Client: A leucine in a loop of my target offers a binder both a hydrophobic side chain and a backbone to hydrogen-bond with. The target is an A1S_2505 family phage non-structural protein from Pseudomonadota, possibly just one domain of it.

Target sequence: MKRAFWSGDKIRRLNGKEIFVFGSNPQGRHGAGAARDAMSFGAVRFNGRGLQGSSYALVTKNLKAGFKEKSTGIVYEKEGYLSVSDEQIIDNIKELYACAESMPDYRFYIPYRLECWPNGGVKKSLNGHGAIKMLDLFFKAGTIPINISFHTSLKPYWR

Starting minibinder, 67 residues: MDSKFEKRYKRRMKKMSPEDRKKAEEVLKKLREIAKKDPEKYEKAIRAVRAQRPVPIFERLLKFMDR

Co-folded model of the target and the binder:
């Protein structure tokens, strides 16, 4: 299997053994951005982590300071933008890698892409990170499984 | 094996059908074996089990742990 990249402005449809990865919160409130799109792919309200239908919830943002995630025992001290540390996001990405490796016949799509405002400024996701920063966290988490597909706009930054 | 992981996993098992619970017990037995022999493989295996919530894909997990 060769590493594939996806193209276009967003993933609108999943075919066969495909998983839409989206930035999530530990509360599982999937109301905006890629998380809202994931609801059409089977994301489960109040499930903030891991595989759900044809989607995968990657915790990158917390909605309520002090929230304790019962499934992991993690306490999220901050809320909003940049509320989940780089180290915790890296650990969550390691969990995604294990899932992808256990499902080698599936392809996992990562929604981050380079996107600019009309004035040339780079758009950021609701977690406060840009696409290049997120890609860096993916590299810091280890060898990216071959069945994980990033957007073609990130290909020039592939190490 | 990490006792907190096992406690949380058994709590998940109580919410499963009897058929799924049998398969979940097989996963738990393999995790105990791996924990004794290969800590790096064990860490990856428990991450895969955590990632597949609320309903694990047991056939893929068992195959993954047999590698």
């Amino acid at each position: 299997m060769k590493r594939a990249f996806w193209s276009g402005d967003k993933i609108r449809r999943l075919n066969g053994k495909e998983i839409f990865v989206f930035g999530s919160n530990p509360q599982g409130r999937h109301g905006a951005g890629a998380a809202r799109d994931a609801m059409s792919f089977g994301a489960v309200r109040f499930n903030g982590r891991g595989l759900q239908g044809s989607s995968y919830a990657l915790v990158t943002k917390n909605l309520k300071a002090g929230f304790k995630e019962k499934s992991t025992g993690i306490v999220y001290e901050k809320e909003g933008y940049l509320s989940v540390s780089d180290e915790q996001i890296i650990d969550n990405i390691k969990e995604l890698y294990a899932c992808a490796e256990s499902m080698p016949d599936y392809r996992f799509y990562i929604p981050y892409r380079l996107e600019c405002w009309p004035n040339g400024g780079v758009k950021k996701s609701l977690n406060g990170h840009g696409a290049i920063k997120m890609l860096d966290l993916f590299f810091k988490a280890g060898t990216i499984p071959i069945n994980i597909s990033f957007h073609t706009s990130l290909k020039p930054y592939w190490r | 094996m990490d006792s907190k992981f096992e406690k949380r996993y058994k709590r998940r098992m109580k919410k499963m059908s009897p058929e799924d619970r049998k398969k979940a017990e097989e996963v738990l037995k393999k995790l105990r074996e791996i924990a004794k022999k290969d800590p790096e493989k064990y860490e990856k295996a428990i991450r895969a089990v955590r990632a597949q919530r609320p309903v694990p894909i047991f056939e893929r997990l068992l195959k993954f742990m047999d590698r």

How do they meet?

Consultant: The structures and binding effects here are all computed, with nothing measured. That leucine, target L51, shares a backbone hydrogen bond with binder A51, in helix 3. The same binder helix lies against the target helix carrying D91, E95, A98 and E101, while binder helices 1 and 4 touch flanking loops. Each round is compared with the reference, the best design so far.

Client: For round 1, is K44R enhancing, neutral or detrimental?

Consultant: Strongly detrimental, by prediction. Binder K44, in helix 3, forms a salt bridge with target E101. Arginine keeps the charge but only grazes target A98 and E101, suggesting that charge needs the right placement to help.

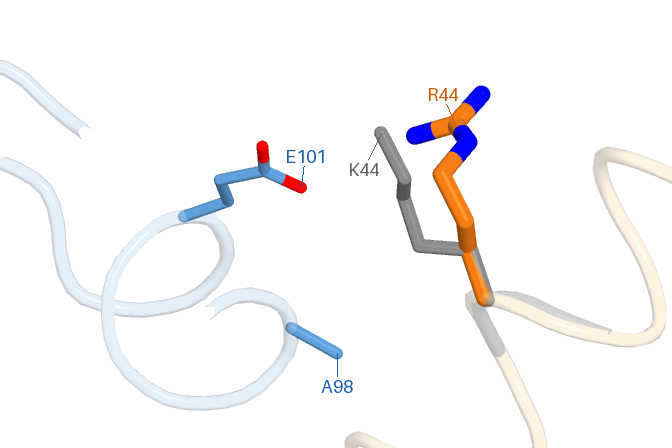
K44R beside target A98 and E101, with the old side chain gray, the new one orange and target residues blue. In every panel, a dashed line is a polar contact in that particular model; some don't hold up in repeat predictions, and the text doesn't count them.

Client: Would dropping R60P/F64W from the panel mean missing a better binder?

Consultant: No, predicted binding is about the same. In binder helix 4, R60 pairs with target D105 and rests against M103 and Y106; proline merely brushes S102 and M103. Binder F64 touches target E101 and S102, while tryptophan keeps only S102. Binder I57 loses target M103, and binder R8 trades packing against target T72 for a hydrogen bond to the S71 backbone. The substitutions' separate effects are unknown.

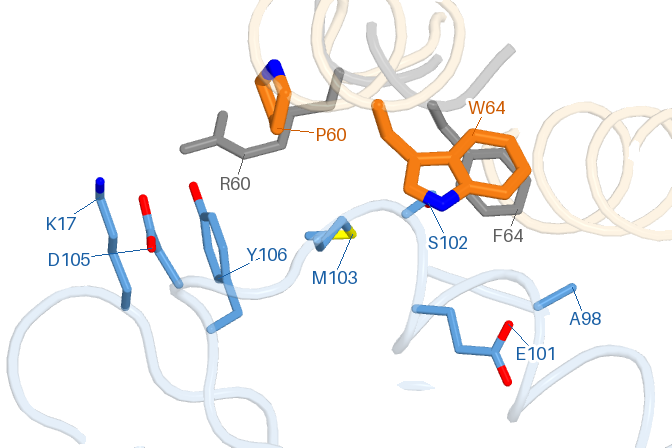
R60P/F64W with target K17, A98, E101, S102, M103, D105 and Y106.

Client: What is the expected outcome of R60M?

Consultant: Likely much impaired relative to the reference. Methionine cannot form arginine's salt bridge to target D105, but the binder has no reliable placement, and the previous round tolerates losing that bridge. The cause remains unclear.

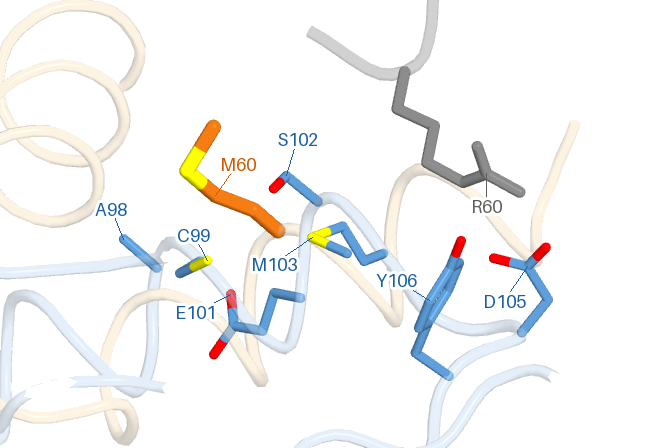
R60M overlaid on the reference pose, near target M103, D105 and Y106.

Client: Does R50H bring stronger binding?

Consultant: No, predicted binding weakens sharply. Binder R50, in helix 3, only skims target E95, and the histidine variant has no dependable pose. Losing positive charge near an acidic surface may matter, though so light a contact explains little.

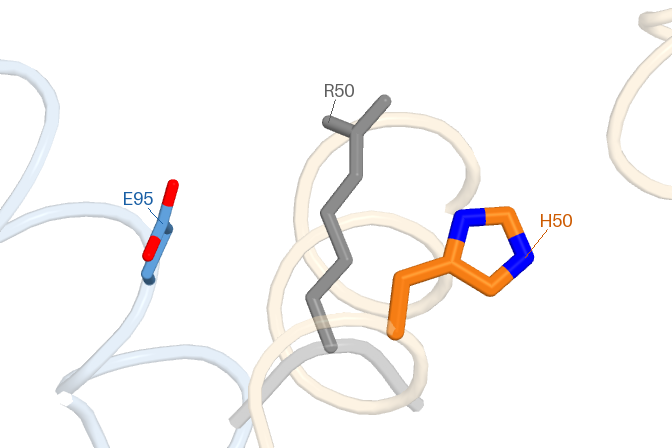
R50H beside target E95.

Client: Describe the consequence of Q52L.

Consultant: Decline, as modelled. Binder Q52, in helix 3, hydrogen-bonds to target S102. Leucine instead sits against target L51 and C99, and binder R50 gains contact with target E95. The added packing apparently fails to repay the lost polar bond.

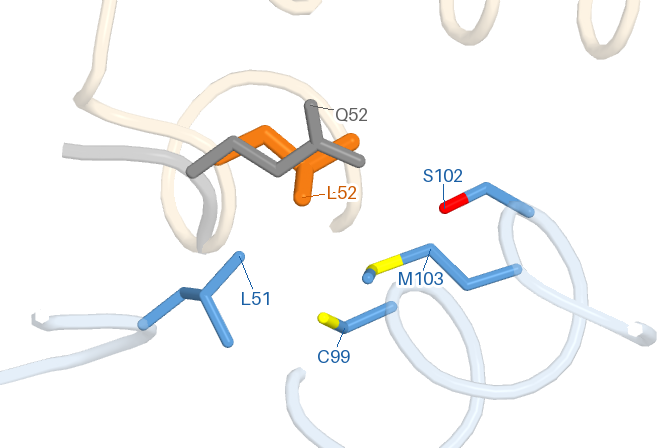
Binder Q52L with target L51, C99, S102 and M103.

Client: How would you classify R8E?

Consultant: Highly detrimental to predicted affinity. Binder R8, in helix 1, leans on target T72; with glutamate, the complex is too uncertain to read. The charge reversal may be unwelcome, but the contacts don't establish why.

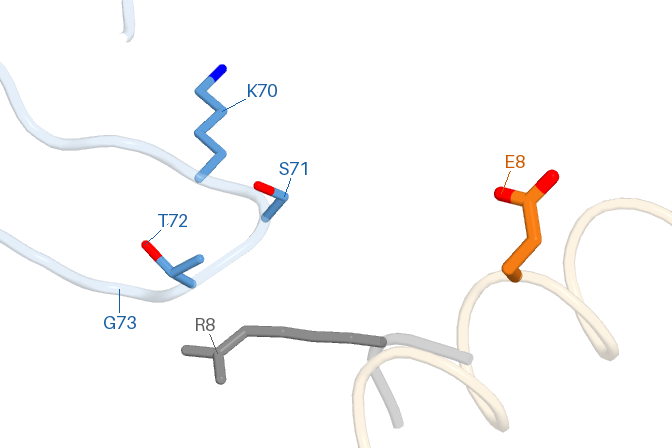
R8E overlaid on the reference pose, with target K70, S71, T72 and G73.

Client: If I drop Q52S, do I miss a better binder?

Consultant: No, binding is expected to decline. Serine loses glutamine's hydrogen bond to target S102 and hardly reaches L51, while binder R8 leaves target T72. Taken with the leucine result, this suggests that the position needs both reach and polarity.

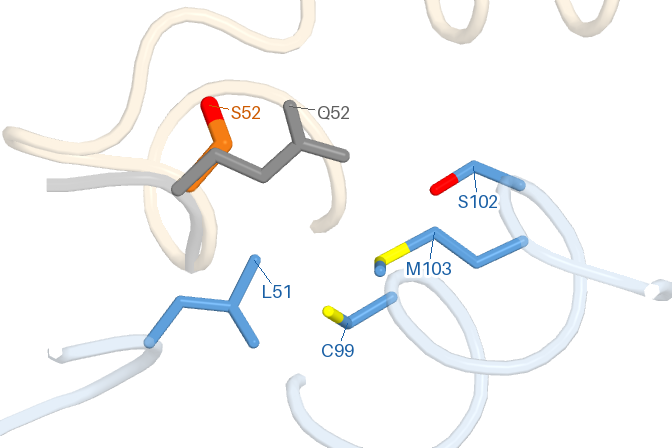
Binder Q52S with target L51, C99, S102 and M103.

Client: Report the expected outcome of A48L.

Consultant: Likely comparable to the reference. Binder A48, in helix 3, touches target A98, and leucine extends to C99 and S102. Binder R60 gains a hydrogen bond to the target S102 backbone, but binder Q52, I57 and F64 lose target S102, M103 and E101, respectively. Gains and losses seem to cancel, and alanine stays.

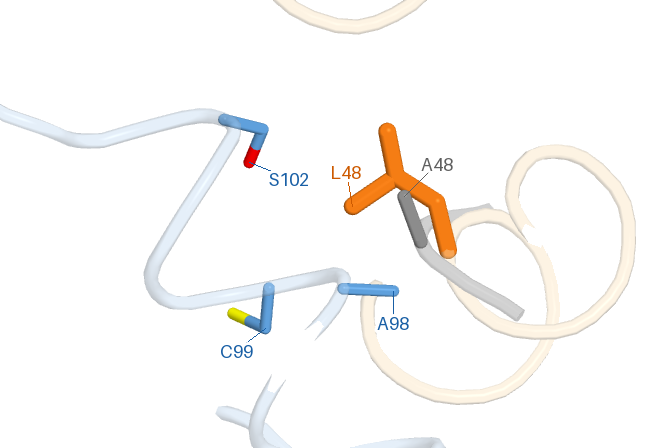
A48L with target A98, C99 and S102.

Client: Does R47Y/A51N strengthen binding?

Consultant: No, modelled binding is far weaker, with no trustworthy pose. In helix 3, binder R47 forms a salt bridge with target D91, and binder A51 nestles against target Y56, E95 and C99. Tyrosine removes the charge and asparagine may crowd a tight spot, but either could be responsible.

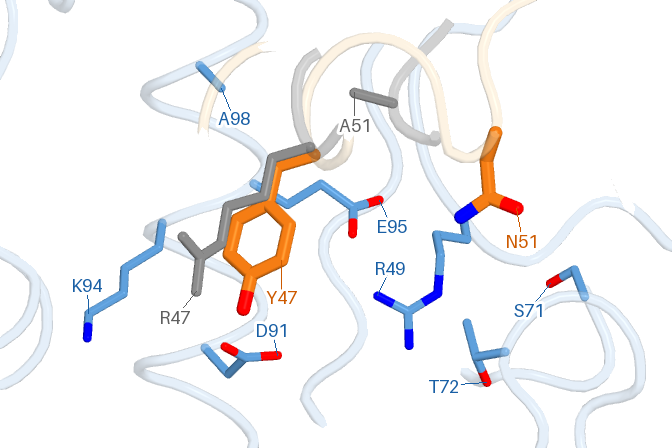
R47Y/A51N overlaid on the reference pose, with target residues including D91, K94, E95 and A98.

Client: Sum up K44Q.

Consultant: Decline, predicted to be steep. Neutral glutamine cannot reproduce lysine's salt bridge to target E101. That is a plausible cause, although this variant cannot be placed with confidence.

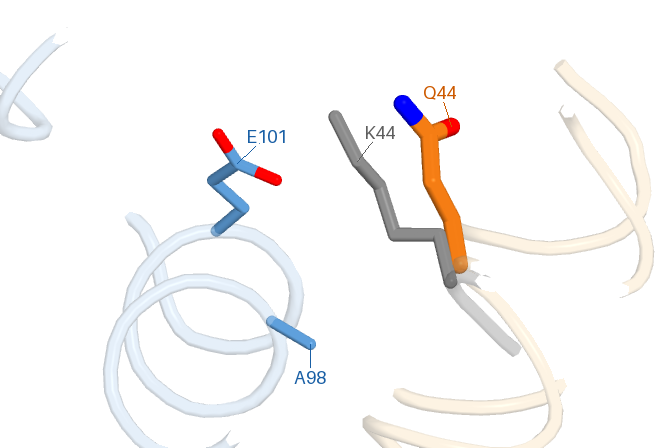
K44Q with target A98 and E101.

Client: Is K44H enhancing, neutral or detrimental?

Consultant: Detrimental in the prediction, though less so than glutamine. Histidine touches target A98 and hydrogen-bonds to E101, which may partly replace the salt bridge.

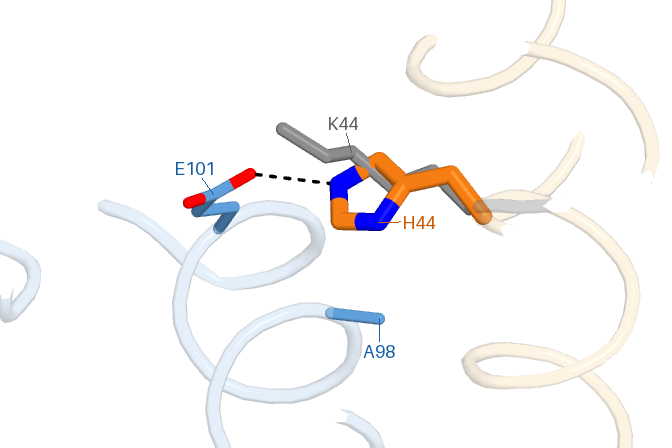
K44H with target A98 and E101.

Client: Would leaving out R53E cost me a better binder?

Consultant: No, computed binding falls a long way. Binder R53, in the loop after helix 3, only brushes target N47, L51 and S71. Glutamate leaves the pose unresolved. Negative charge may be unfavorable here, but those faint contacts don't account for the drop.

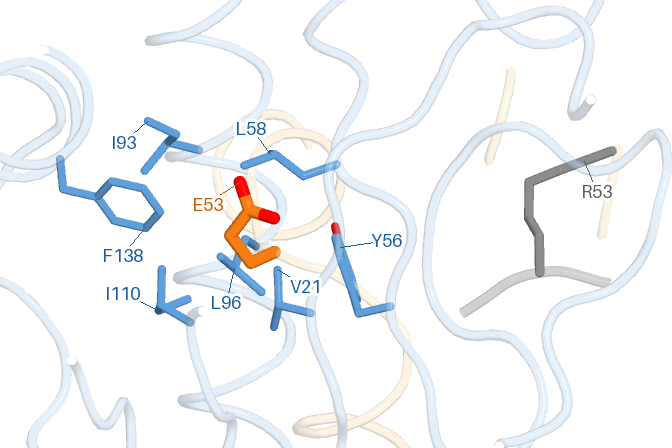
R53E overlaid on the reference pose, with target residues including Y56, L58, I93 and L96.

Client: What should I expect from R53Q/R60N?

Consultant: Likely improved binding, and the pair is carried into a new reference. Binder Q53 still grazes target L51 and S71, but no longer N47. Binder N60 gives up the salt bridge to target D105 and only skims M103 and Y106, yet it also removes a positive charge near target K17. Relief of repulsion could contribute, but neither substitution can be credited alone.

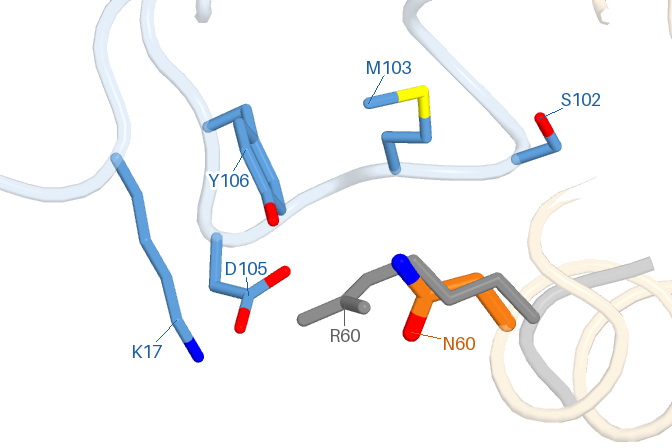
R60N with target K17, S102, M103, D105 and Y106.

Client: Does P54N give stronger binding than that reference?

Consultant: Yes, stronger binding is predicted, and it is carried forward. Proline in the binder loop makes no steady target contact, whereas asparagine hydrogen-bonds to target N47. Binder V55 also settles against target L51, perhaps because removing proline frees the backbone. Binder R8 loses a hydrogen bond to the target T72 backbone.

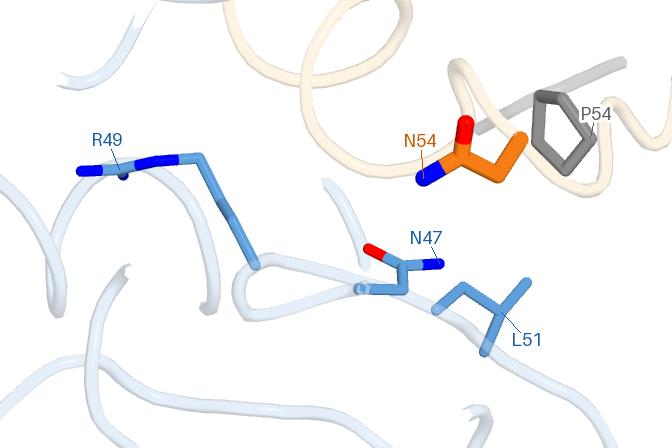
P54N with target N47, R49 and L51.

Client: What is the consequence of K44R on this background?

Consultant: None to speak of in predicted binding, so lysine stays. This time arginine preserves the salt bridge with target E101. The contrast with round 1 suggests that the bridge is what matters, and that the rest of the binder influences whether arginine can form it.

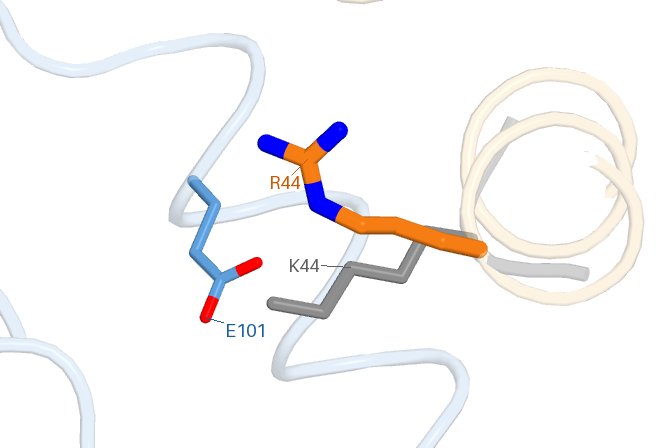
K44R beside target E101.

Client: Classify the effect of I57Q on affinity.

Consultant: Enhancing, as modelled, and it joins the reference. Isoleucine in the binder loop contacts target M103; glutamine lies against both L51 and M103, while binder K44 gains contact with target A98. Glutamine's longer, flexible chain may span these hydrophobic residues while leaving its amide in water.

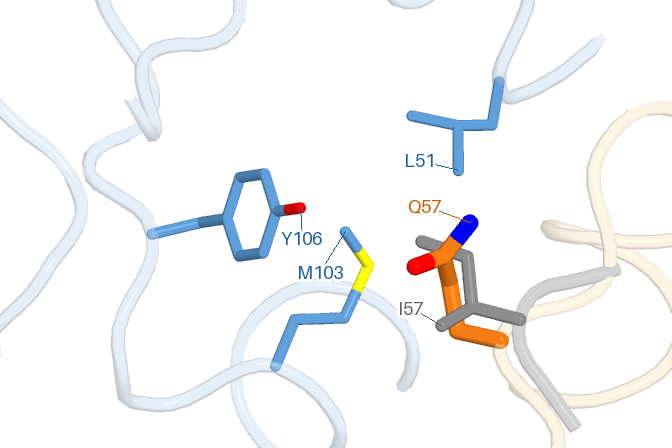
I57Q with target L51, M103 and Y106.

Client: Would I miss a better binder by dropping V55T?

Consultant: No, it is predicted to bind about the same, so valine stays in the binder loop. The similarly shaped threonine keeps the packing against target L51 and adds a hydrogen bond to its backbone. That bond may only offset the cost of taking the hydroxyl out of water.

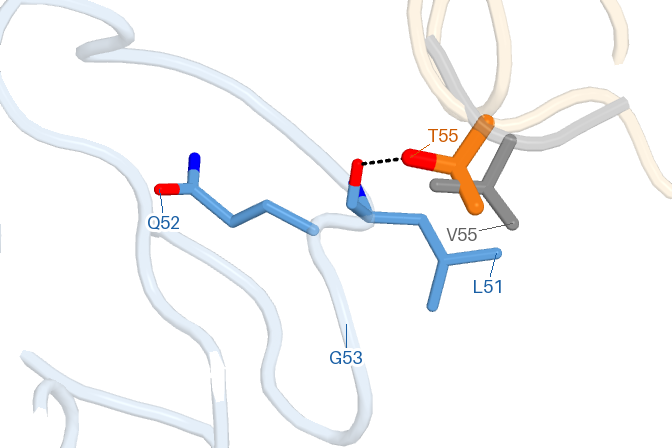
V55T with target L51, Q52 and G53.

Client: Report the expected outcome of R47E.

Consultant: Likely impaired. Arginine pairs with target D91 and lies along K94 and E95, despite sharing K94's charge. Glutamate loses the bridge and only grazes target K94, E95 and A98, plausibly repelled by the nearby acids. Binder N54 gains a hydrogen bond to the target R49 backbone and binder V55 meets target Q52, apparently without compensating.

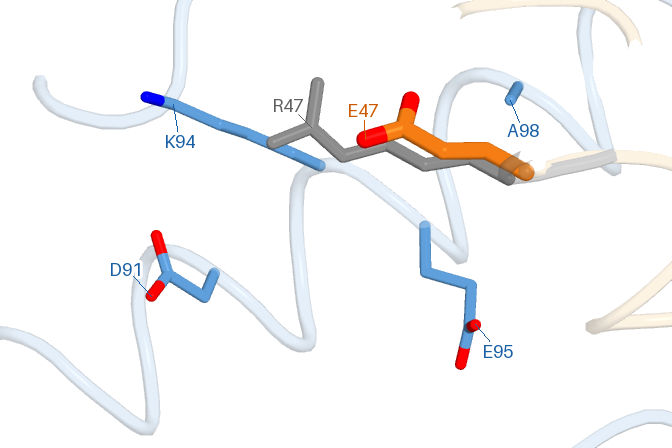
R47E with target D91, K94, E95 and A98.

Client: Give me the consequence of K36E.

Consultant: None of note is predicted, and the reference stands. Neither side chain at this position in binder helix 2 steadily contacts the target, which probably explains why reversing the charge is tolerated.

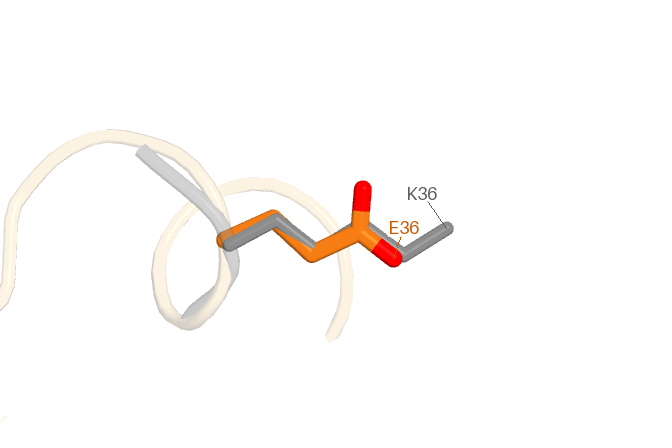
K36E, with no target residue close enough to be drawn.

Client: Which design is best overall?

Consultant: The one carrying R53Q/P54N/I57Q/R60N. It is predicted to bind far better than the start, with a confidently modelled interface.

Final sequence: MDSKFEKRYKRRMKKMSPEDRKKAEEVLKKLREIAKKDPEKYEKAIRAVRAQQNVPQFENLLKFMDR

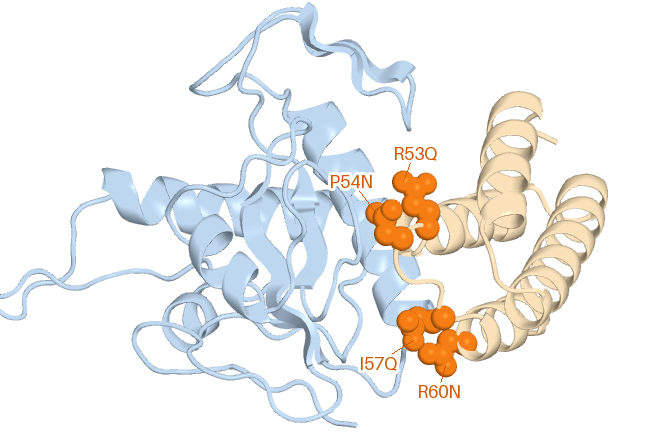
The whole final complex, target pale blue and binder pale orange, with the side chains of R53Q/P54N/I57Q/R60N as orange spheres.

Client: So what does this target want from a binder?

Consultant: The predictions favor a helix presenting positive side chains to the target's acids: binder K44 to target E101, and binder R47 to target D91. Small binder residues A48 and A51 fit against the same target helix, with A51 also bonding to the target L51 backbone; leucine at binder 48 is tolerated without gain. Binder 52 favors a polar side chain long enough to reach target S102.

In the binder loop, the predictions favor asparagine at 54 for target N47, valine or threonine at 55 for target L51, and glutamine at 57 across target L51 and M103. Neutral amides at binder 53 and 60 are favored as a pair. At the edges, binder R8 and R67 hydrogen-bond to the backbones of target S71 and E101, respectively, and binder F64 covers target E101 and S102.

On the binder, the predictions argue against glutamate at 8, 47 or 53, histidine at 50, methionine at 60, leucine or serine at 52, the R47Y/A51N pair, and any substitution at 44 that gives up the salt bridge.